The target was a HAD-IIB family hydrolase from Eubacterium ventriosum.

Target sequence: MYSNPLKTNDIKTIIRNAAGINRPIAVATDEKVITNGSEKDLVDYFAIAKMTVDVSEDFDRTVEEDNVYQIMMGGYKEEYHIIVKDTEKAKIAAWWNRAIDIIPKNGGKGIGVNKVLEYYGIDKSQAMAFGDGNNDIEMFEQVGHPIAMGNASDDLKSISEQICGHVAEDGIYYFCKENNLI

Starting minibinder sequence: MPRDRDWLMTISITARDDDGEGEATFLILITPDSVVMRRPTAPGESRRLRALIRRIERLADALRAAR

In silico complex, binder last:
């Protein structure tokens, strides 16, 4: 496992931006996940992964002195531009309309499929993913049924269980119909 | 393939405009009790990108109806 932490100055910028819209943040190190406050969107986001919000007096020291790999916070789509304003190497990765992850810009698309599977009690054999590029490889490794679209890269196709039609020709729809998902 | 309503599906699509300047990533998550779609805020969506979004919205509607 290699280290790819967020820049401390970006974290501080995000803390300032988030405070401007009355939102606390969580920071994740390799040892702990702690926050500088609590609010409903953050509480509910953590509950998806069966986690509780841990407001910590060590928050400022952790931001200054420890490697932080990920930020989590409540956030609506219209707030995104405020949250990451003036950051250099941070990007939003969001899969839920009430909250976001913030990760280094050179990170992948990354969703925590394993976290969602755990939340719903679903085995990976009941999980499928459709993707079209090499930044989907990590997601494909987390599901039992990775399906590349017809327009997908050759690398992604090579690790896919199946290939469905081209996205511009409704390939996902026809795959779902043929497999009785719709 | 999944046999019942207890399944998870993620759909990740990266689309480019015909002019090559725009790139958008769509992520759709289908869980047993919801369908959640995230799309990036992208100024100046092309006609081609909007058409793709509509195809994906119709798919999401069909998946919701089948639950």
């Amino acid at each position: 496992m290699y280290s790819n932490p967020l820049k401390t100055n970006d974290i501080k910028t995000i803390i300032r931006n988030a405070a401007g819209i009355n939102r606390p943040i969580a920071v994740a190190t390799d040892e702990k996940v702690i926050t500088n406050g609590s609010e409903k969107d953050l509480v509910d986001y953590f509950a998806i992964a069966k986690m509780t919000v841990d407001v910590s007096e060590d928050f400022d020291r952790t931001v200054e002195e420890d490697n932080v790999y990920q930020i989590m916070m409540g956030g609506y789509k219209e707030e995104y531009h405020i949250i990451v304003k003036d950051t250099e190497k941070a990007k939003i990765a969001a899969w839920w309309n009430r909250a976001i992850d913030i990760i280094p810009k050179n990170g992948g698309k990354g969703i925590g499929v394993n976290k969602v599977l755990e939340y719903y009690g679903i085995d990976k054999s009941q999980a499928m993913a459709f993707g079209d590029g090499n930044n989907d490889i990590e997601m494909f490794e987390q599901v039992g049924h990775p399906i590349a679209m017809g327009n997908a890269s050759d690398d992604l196709k090579s690790i896919s269980e199946q290939i469905c039609g081209h996205v511009a020709e409704d390939g996902i729809y026809y795959f779902c119909k043929e497999n009785n998902l719709i | 393939m999944p046999r019942d309503r207890d399944w998870l599906m993620t759909i990740s699509i990266t689309a480019r405009d015909d002019d090559g300047e725009g790139e958008a990533t769509f992520l759709i998550l289908i869980t047993p009790d919801s369908v959640v779609m995230r799309r990036p805020t992208a100024p100046g969506e092309s006609r081609r990108l909007r058409a793709l979004i509509r195809r994906i919205e119709r798919l999401a509607d069909a998946l919701r109806a089948a639950r």

All structures and binding effects described here were computed, not measured.

## Trial 1: P40A

P40A, in the binder's third strand, was predicted to boost binding greatly and was carried into the parent sequence. Neither residue made lasting contact with the target, but the binder's helix gained contacts, L52 with target A168 and A62 with target Y173. Proline lacks a backbone NH and fits strands poorly, so removing it may have helped the binder's own fold.

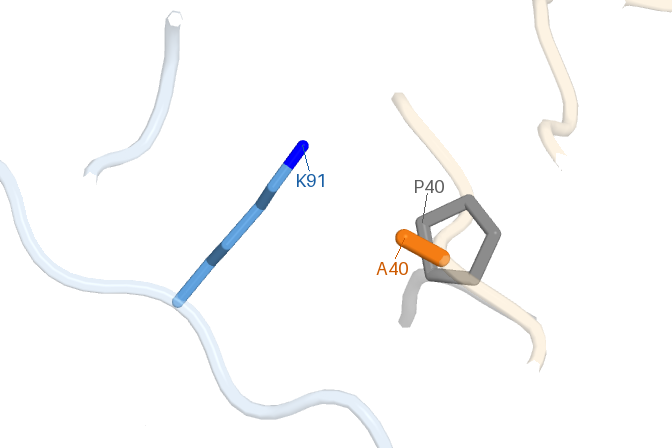
P40A near target K91, with the old side chain gray, the new one orange and target residues blue. Dashes in these pictures mark polar contacts in a single prediction; the discussion ignores those that don't recur across predictions.

## Trial 2: L29V/R38L

L29V/R38L, in the second and third strands, underperformed the parent sequence in silico and was dropped. Binder position 29 traded target V116 for W95. Binder R38 had touched target A93 and W95 and formed a salt bridge with D101; leucine lay against Y80, I92 and A93 but could not pair charges. Either mutation could have been responsible.

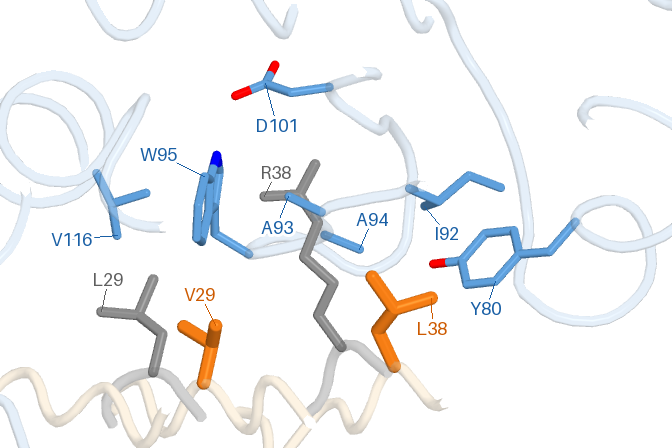
L29V/R38L with target Y80, I92, A93, W95, D101 and V116.

## Trial 3: I11T/R55L

The predicted effect of I11T/R55L was strongly negative, and the pair was discarded. The variant could not be placed reliably on the target. In the parent sequence, first-strand I11 had rested on target F130 and I172, while helical R55 had bonded to target D170 and the A168 backbone. Making a hydrophobic contact more polar while removing a salt bridge plausibly cost too much.

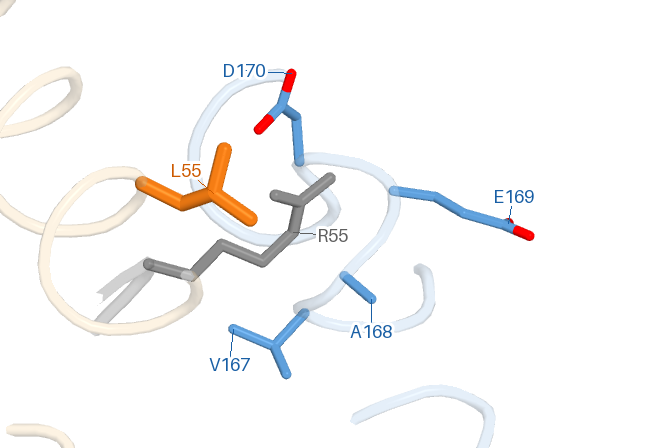
R55L with target V167, A168, E169 and D170.

## Trial 4: I13V/E45P

I13V/E45P was predicted to bind more tightly, and both mutations joined the parent sequence. In the first strand, the smaller valine kept target M149 and V167 but no longer reached I172. Binder loop position 45 stayed off the interface, where proline may have stiffened the chain. The contacts did not explain the gain, and neither mutation was tested alone.

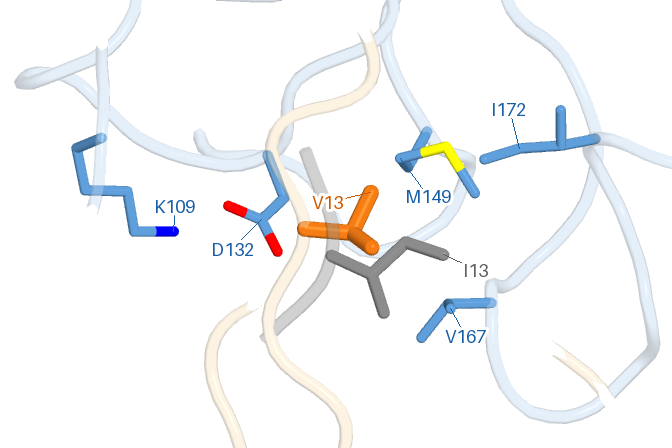
I13V with target M149, V167 and I172.

## Trial 5: D6Q/T25H

D6Q/T25H scored level with the parent sequence and was not kept. In the N-terminal loop, glutamine settled against target I122, which aspartate had only grazed. In the second strand, histidine gave up threonine's faint contact with target K109. The binder moved on the target, with no net predicted benefit.

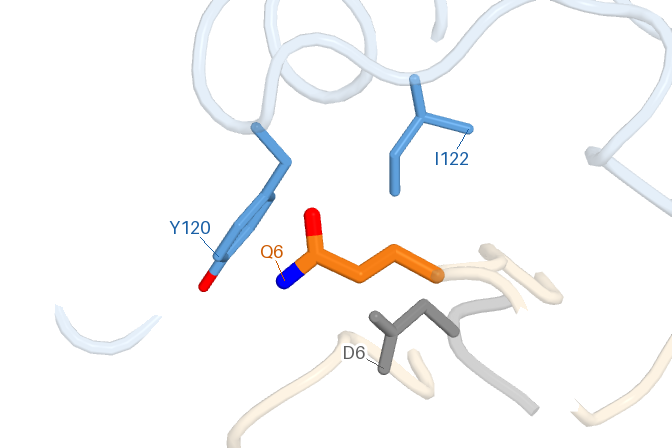
D6Q with target Y120 and I122.

## Trial 6: T31S/R55K

T31S/R55K was predicted to diminish binding, so the parent sequence stood. Serine, in the second strand, preserved threonine's hydrogen bond and contact with target Y120. Lysine preserved the salt bridge to target D170 but lost arginine's hydrogen bond to the A168 backbone. Arginine's branched tip may have served better, although the loss of threonine's methyl group could also have mattered.

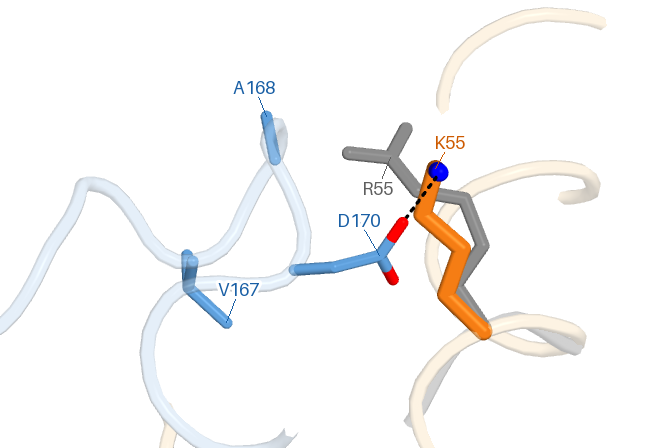
R55K with target V167, A168 and D170.

## Trial 7: E21D/A40P

E21D/A40P scored far below the parent sequence and was rejected. Neither loop position 21 nor strand position 40 held a contact with the target, yet binder M9 lost target M128 and C176. Together with the first trial, this suggested that the restored proline disturbed the binder's sheet, though E21D may have contributed.

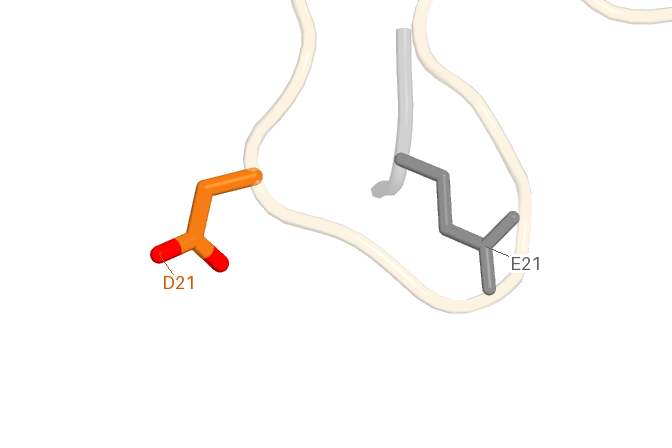
E21D, with no target residue close enough to be drawn.

## Trial 8: L59E

L59E, in the binder's helix, was predicted to bind more weakly and was set aside. Leucine had nestled against target I172 and Y173. Glutamate hydrogen-bonded to their backbone but brought a negative charge close to target D170, and the binder shifted. Repulsion and poorer hydrophobic packing probably outweighed the new bonds.

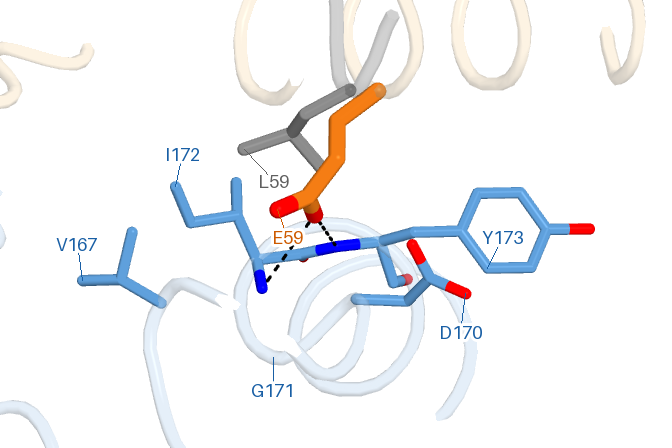
L59E with target D170, I172 and Y173.

## Trial 9: M37S

M37S left predicted binding essentially unchanged and was not adopted. Neither methionine nor serine engaged the target from this third-strand position, consistent with its tolerating a smaller, polar side chain.

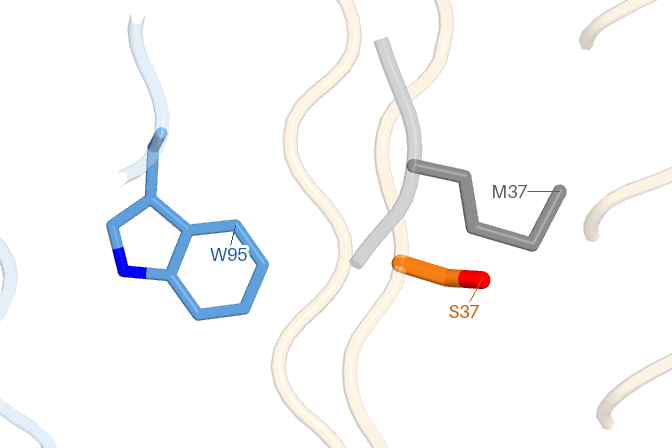
M37S near target W95.

## Trial 10: R39K/L63E

R39K/L63E underperformed by a wide margin in silico and went no further. Third-strand position 39 stayed clear of the target. In the helix, glutamate still touched target I182, as leucine had, but the binder was displaced. A charge against that hydrophobic side chain was the likelier cause, though it was not isolated.

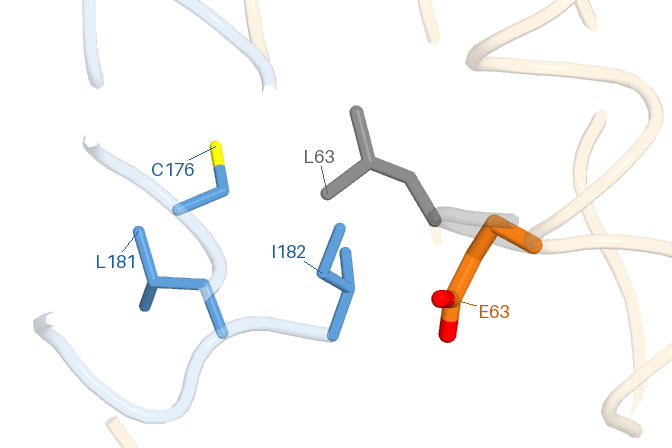
L63E with target C176, L181 and I182.

## Trial 11: R3L/M37R

R3L/M37R outperformed the parent sequence in silico and replaced it. In the N-terminal loop, R3 had made a backbone hydrogen bond to target Q126. Leucine instead lay against target Q126, M128 and L181, while binder R5 gained a backbone bond to Q126. Position 37 still made no lasting contact. Leucine's fit to this largely hydrophobic patch was a plausible explanation, but M37R could have shared in the gain.

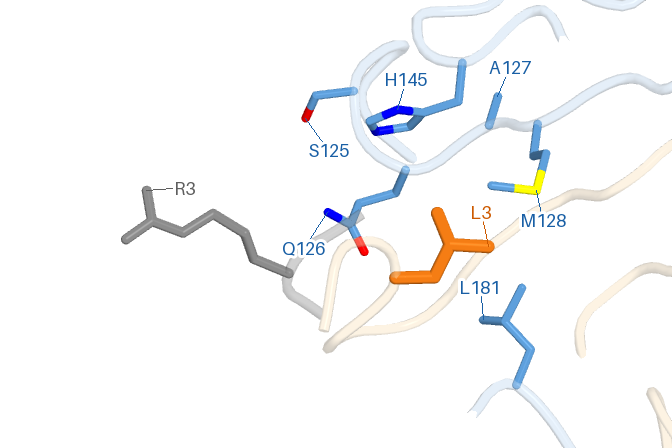
R3L with target Q126, M128 and L181.

## Trial 12: M1F/R38G

For M1F/R38G the predicted effect was negative, and neither mutation was retained. The terminal phenylalanine spread over target M128, H145, F175, N179 and L181, where methionine had made only glancing contacts, but the binder shifted and its L3 lost Q126 and M128. Glycine gave up R38's contact with target A93 and its hydrogen bond to the K109 backbone, and may have loosened the third strand. A larger footprint at one position did not ensure a better prediction.

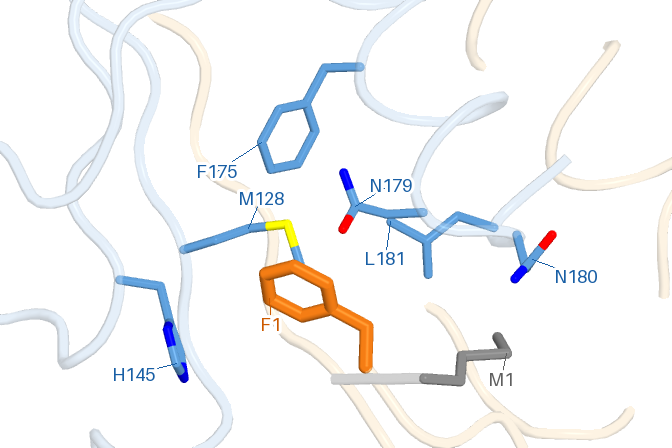
M1F with target M128, H145, F175, N179 and L181.

## Trial 13: R5K

R5K was predicted to bind about as well as the parent sequence, which stayed in place. Both loop residues touched target Q126 and hydrogen-bonded to it through their backbone, an interaction that does not require a particular side chain.

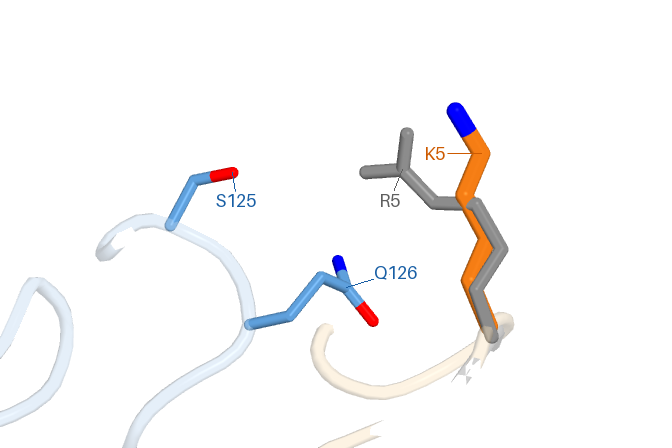
R5K with target S125 and Q126.

## Trial 14: R55Q

R55Q scored below the parent sequence and was dropped. Glutamine hydrogen-bonded to target D170 and the V167 backbone, but lacked arginine's salt bridge to D170. This lone mutation suggested that neutral hydrogen bonds could not replace the charge pair, although the earlier lysine variant had underperformed even with that pair intact.

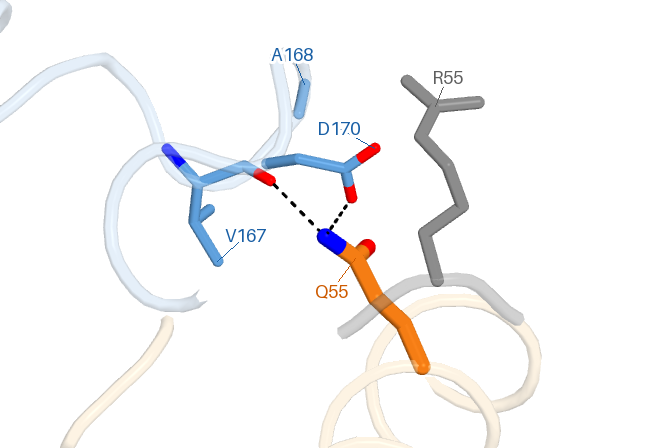
R55Q with target V167, A168 and D170.

## Trial 15: D33E/L52Q

D33E/L52Q had a neutral predicted effect and was not carried forward. The longer acid in the binder's loop kept the hydrogen bond to target Y120. In the helix, glutamine exchanged leucine's contact with target A168 for a hydrogen bond to the V167 backbone, apparently an even trade.

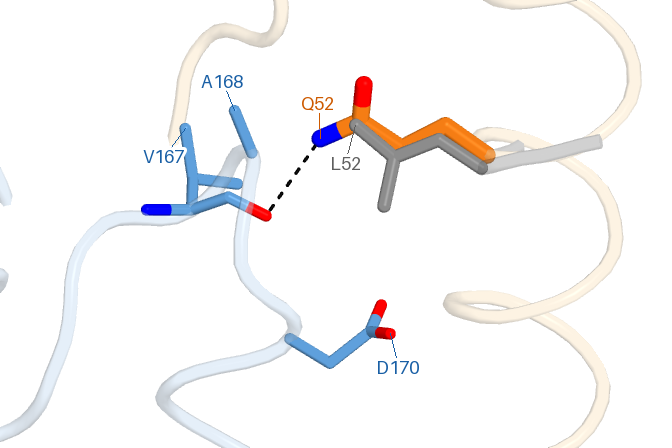
L52Q with target V167, A168 and D170.

## Trial 16: S12M/T31F

S12M/T31F was predicted to diminish binding sharply and was discarded. No dependable bound arrangement emerged. Binder S12, in the first strand, had hydrogen-bonded to target D136 beside M139, and binder T31 to target Y120. Both replacements removed a hydroxyl and added bulk, so lost bonds or crowding at either site could have been to blame.

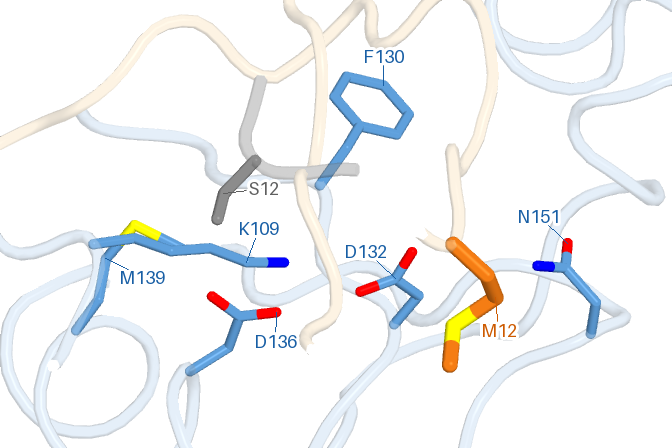
S12M with target F130, D136 and M139.

## Trial 17: A15S/T31W

A15S/T31W was predicted to bind much more weakly, leaving the parent sequence unchanged. First-strand serine lost alanine's marginal contact with target V167. Tryptophan touched target Y120 and I122 but lacked threonine's hydrogen bond, and the binder moved, its L3 losing Q126 and M128. As with phenylalanine, a large ring may have fitted poorly here, though neither was tested alone.

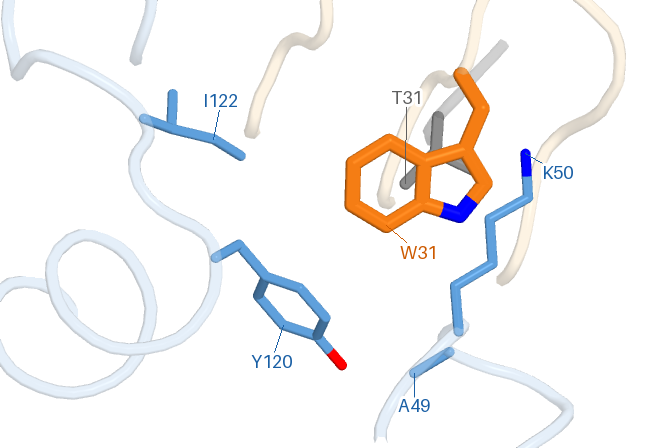
T31W with target Y120 and I122.

## The resulting design

The best design came from trial 11 and carried R3L, I13V, M37R, P40A and E45P. It was predicted to bind far more tightly than the starting design, with a confidently modelled interface.

Final sequence: MPLDRDWLMTISVTARDDDGEGEATFLILITPDSVVRRRATAPGPSRRLRALIRRIERLADALRAAR

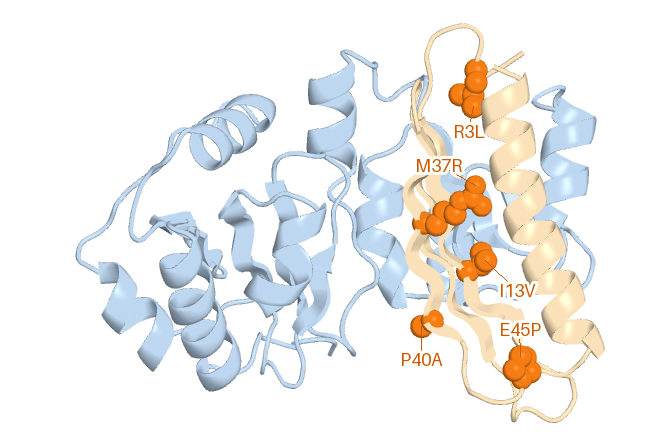
The final complex, with the target pale blue, the binder pale orange and the mutated side chains as orange spheres.

The predictions favored a binder that extends the target's sheet, with L8, T10 and S12 pairing through their backbone with target Q126, M128 and F130. Hydrophobic side chains at binder positions 8, 9, 11 and 13 covered target V116, L117, M128, F130, I172, M149 and V167. Small hydroxyl residues appeared to suit position 12, facing target D136, and position 31, facing Y120, which binder D33 also bonded.

In the binder's helix, the predictions favored arginine at 55 opposite target D170, and leucines at 59 and 63 against target I172, Y173 and I182. The best design also had leucine at 3 against target M128 and L181, and kept R38, whose replacements both came in lower-scoring pairs.

The predictions argued against proline at strand position 40 and acid at 59. Less certainly, because the mutations came paired, they disfavored acid at 63, threonine at 11 and bulky residues at 12 or 31. Binder positions 5, 33, 37 and 52 tolerated the replacements tried.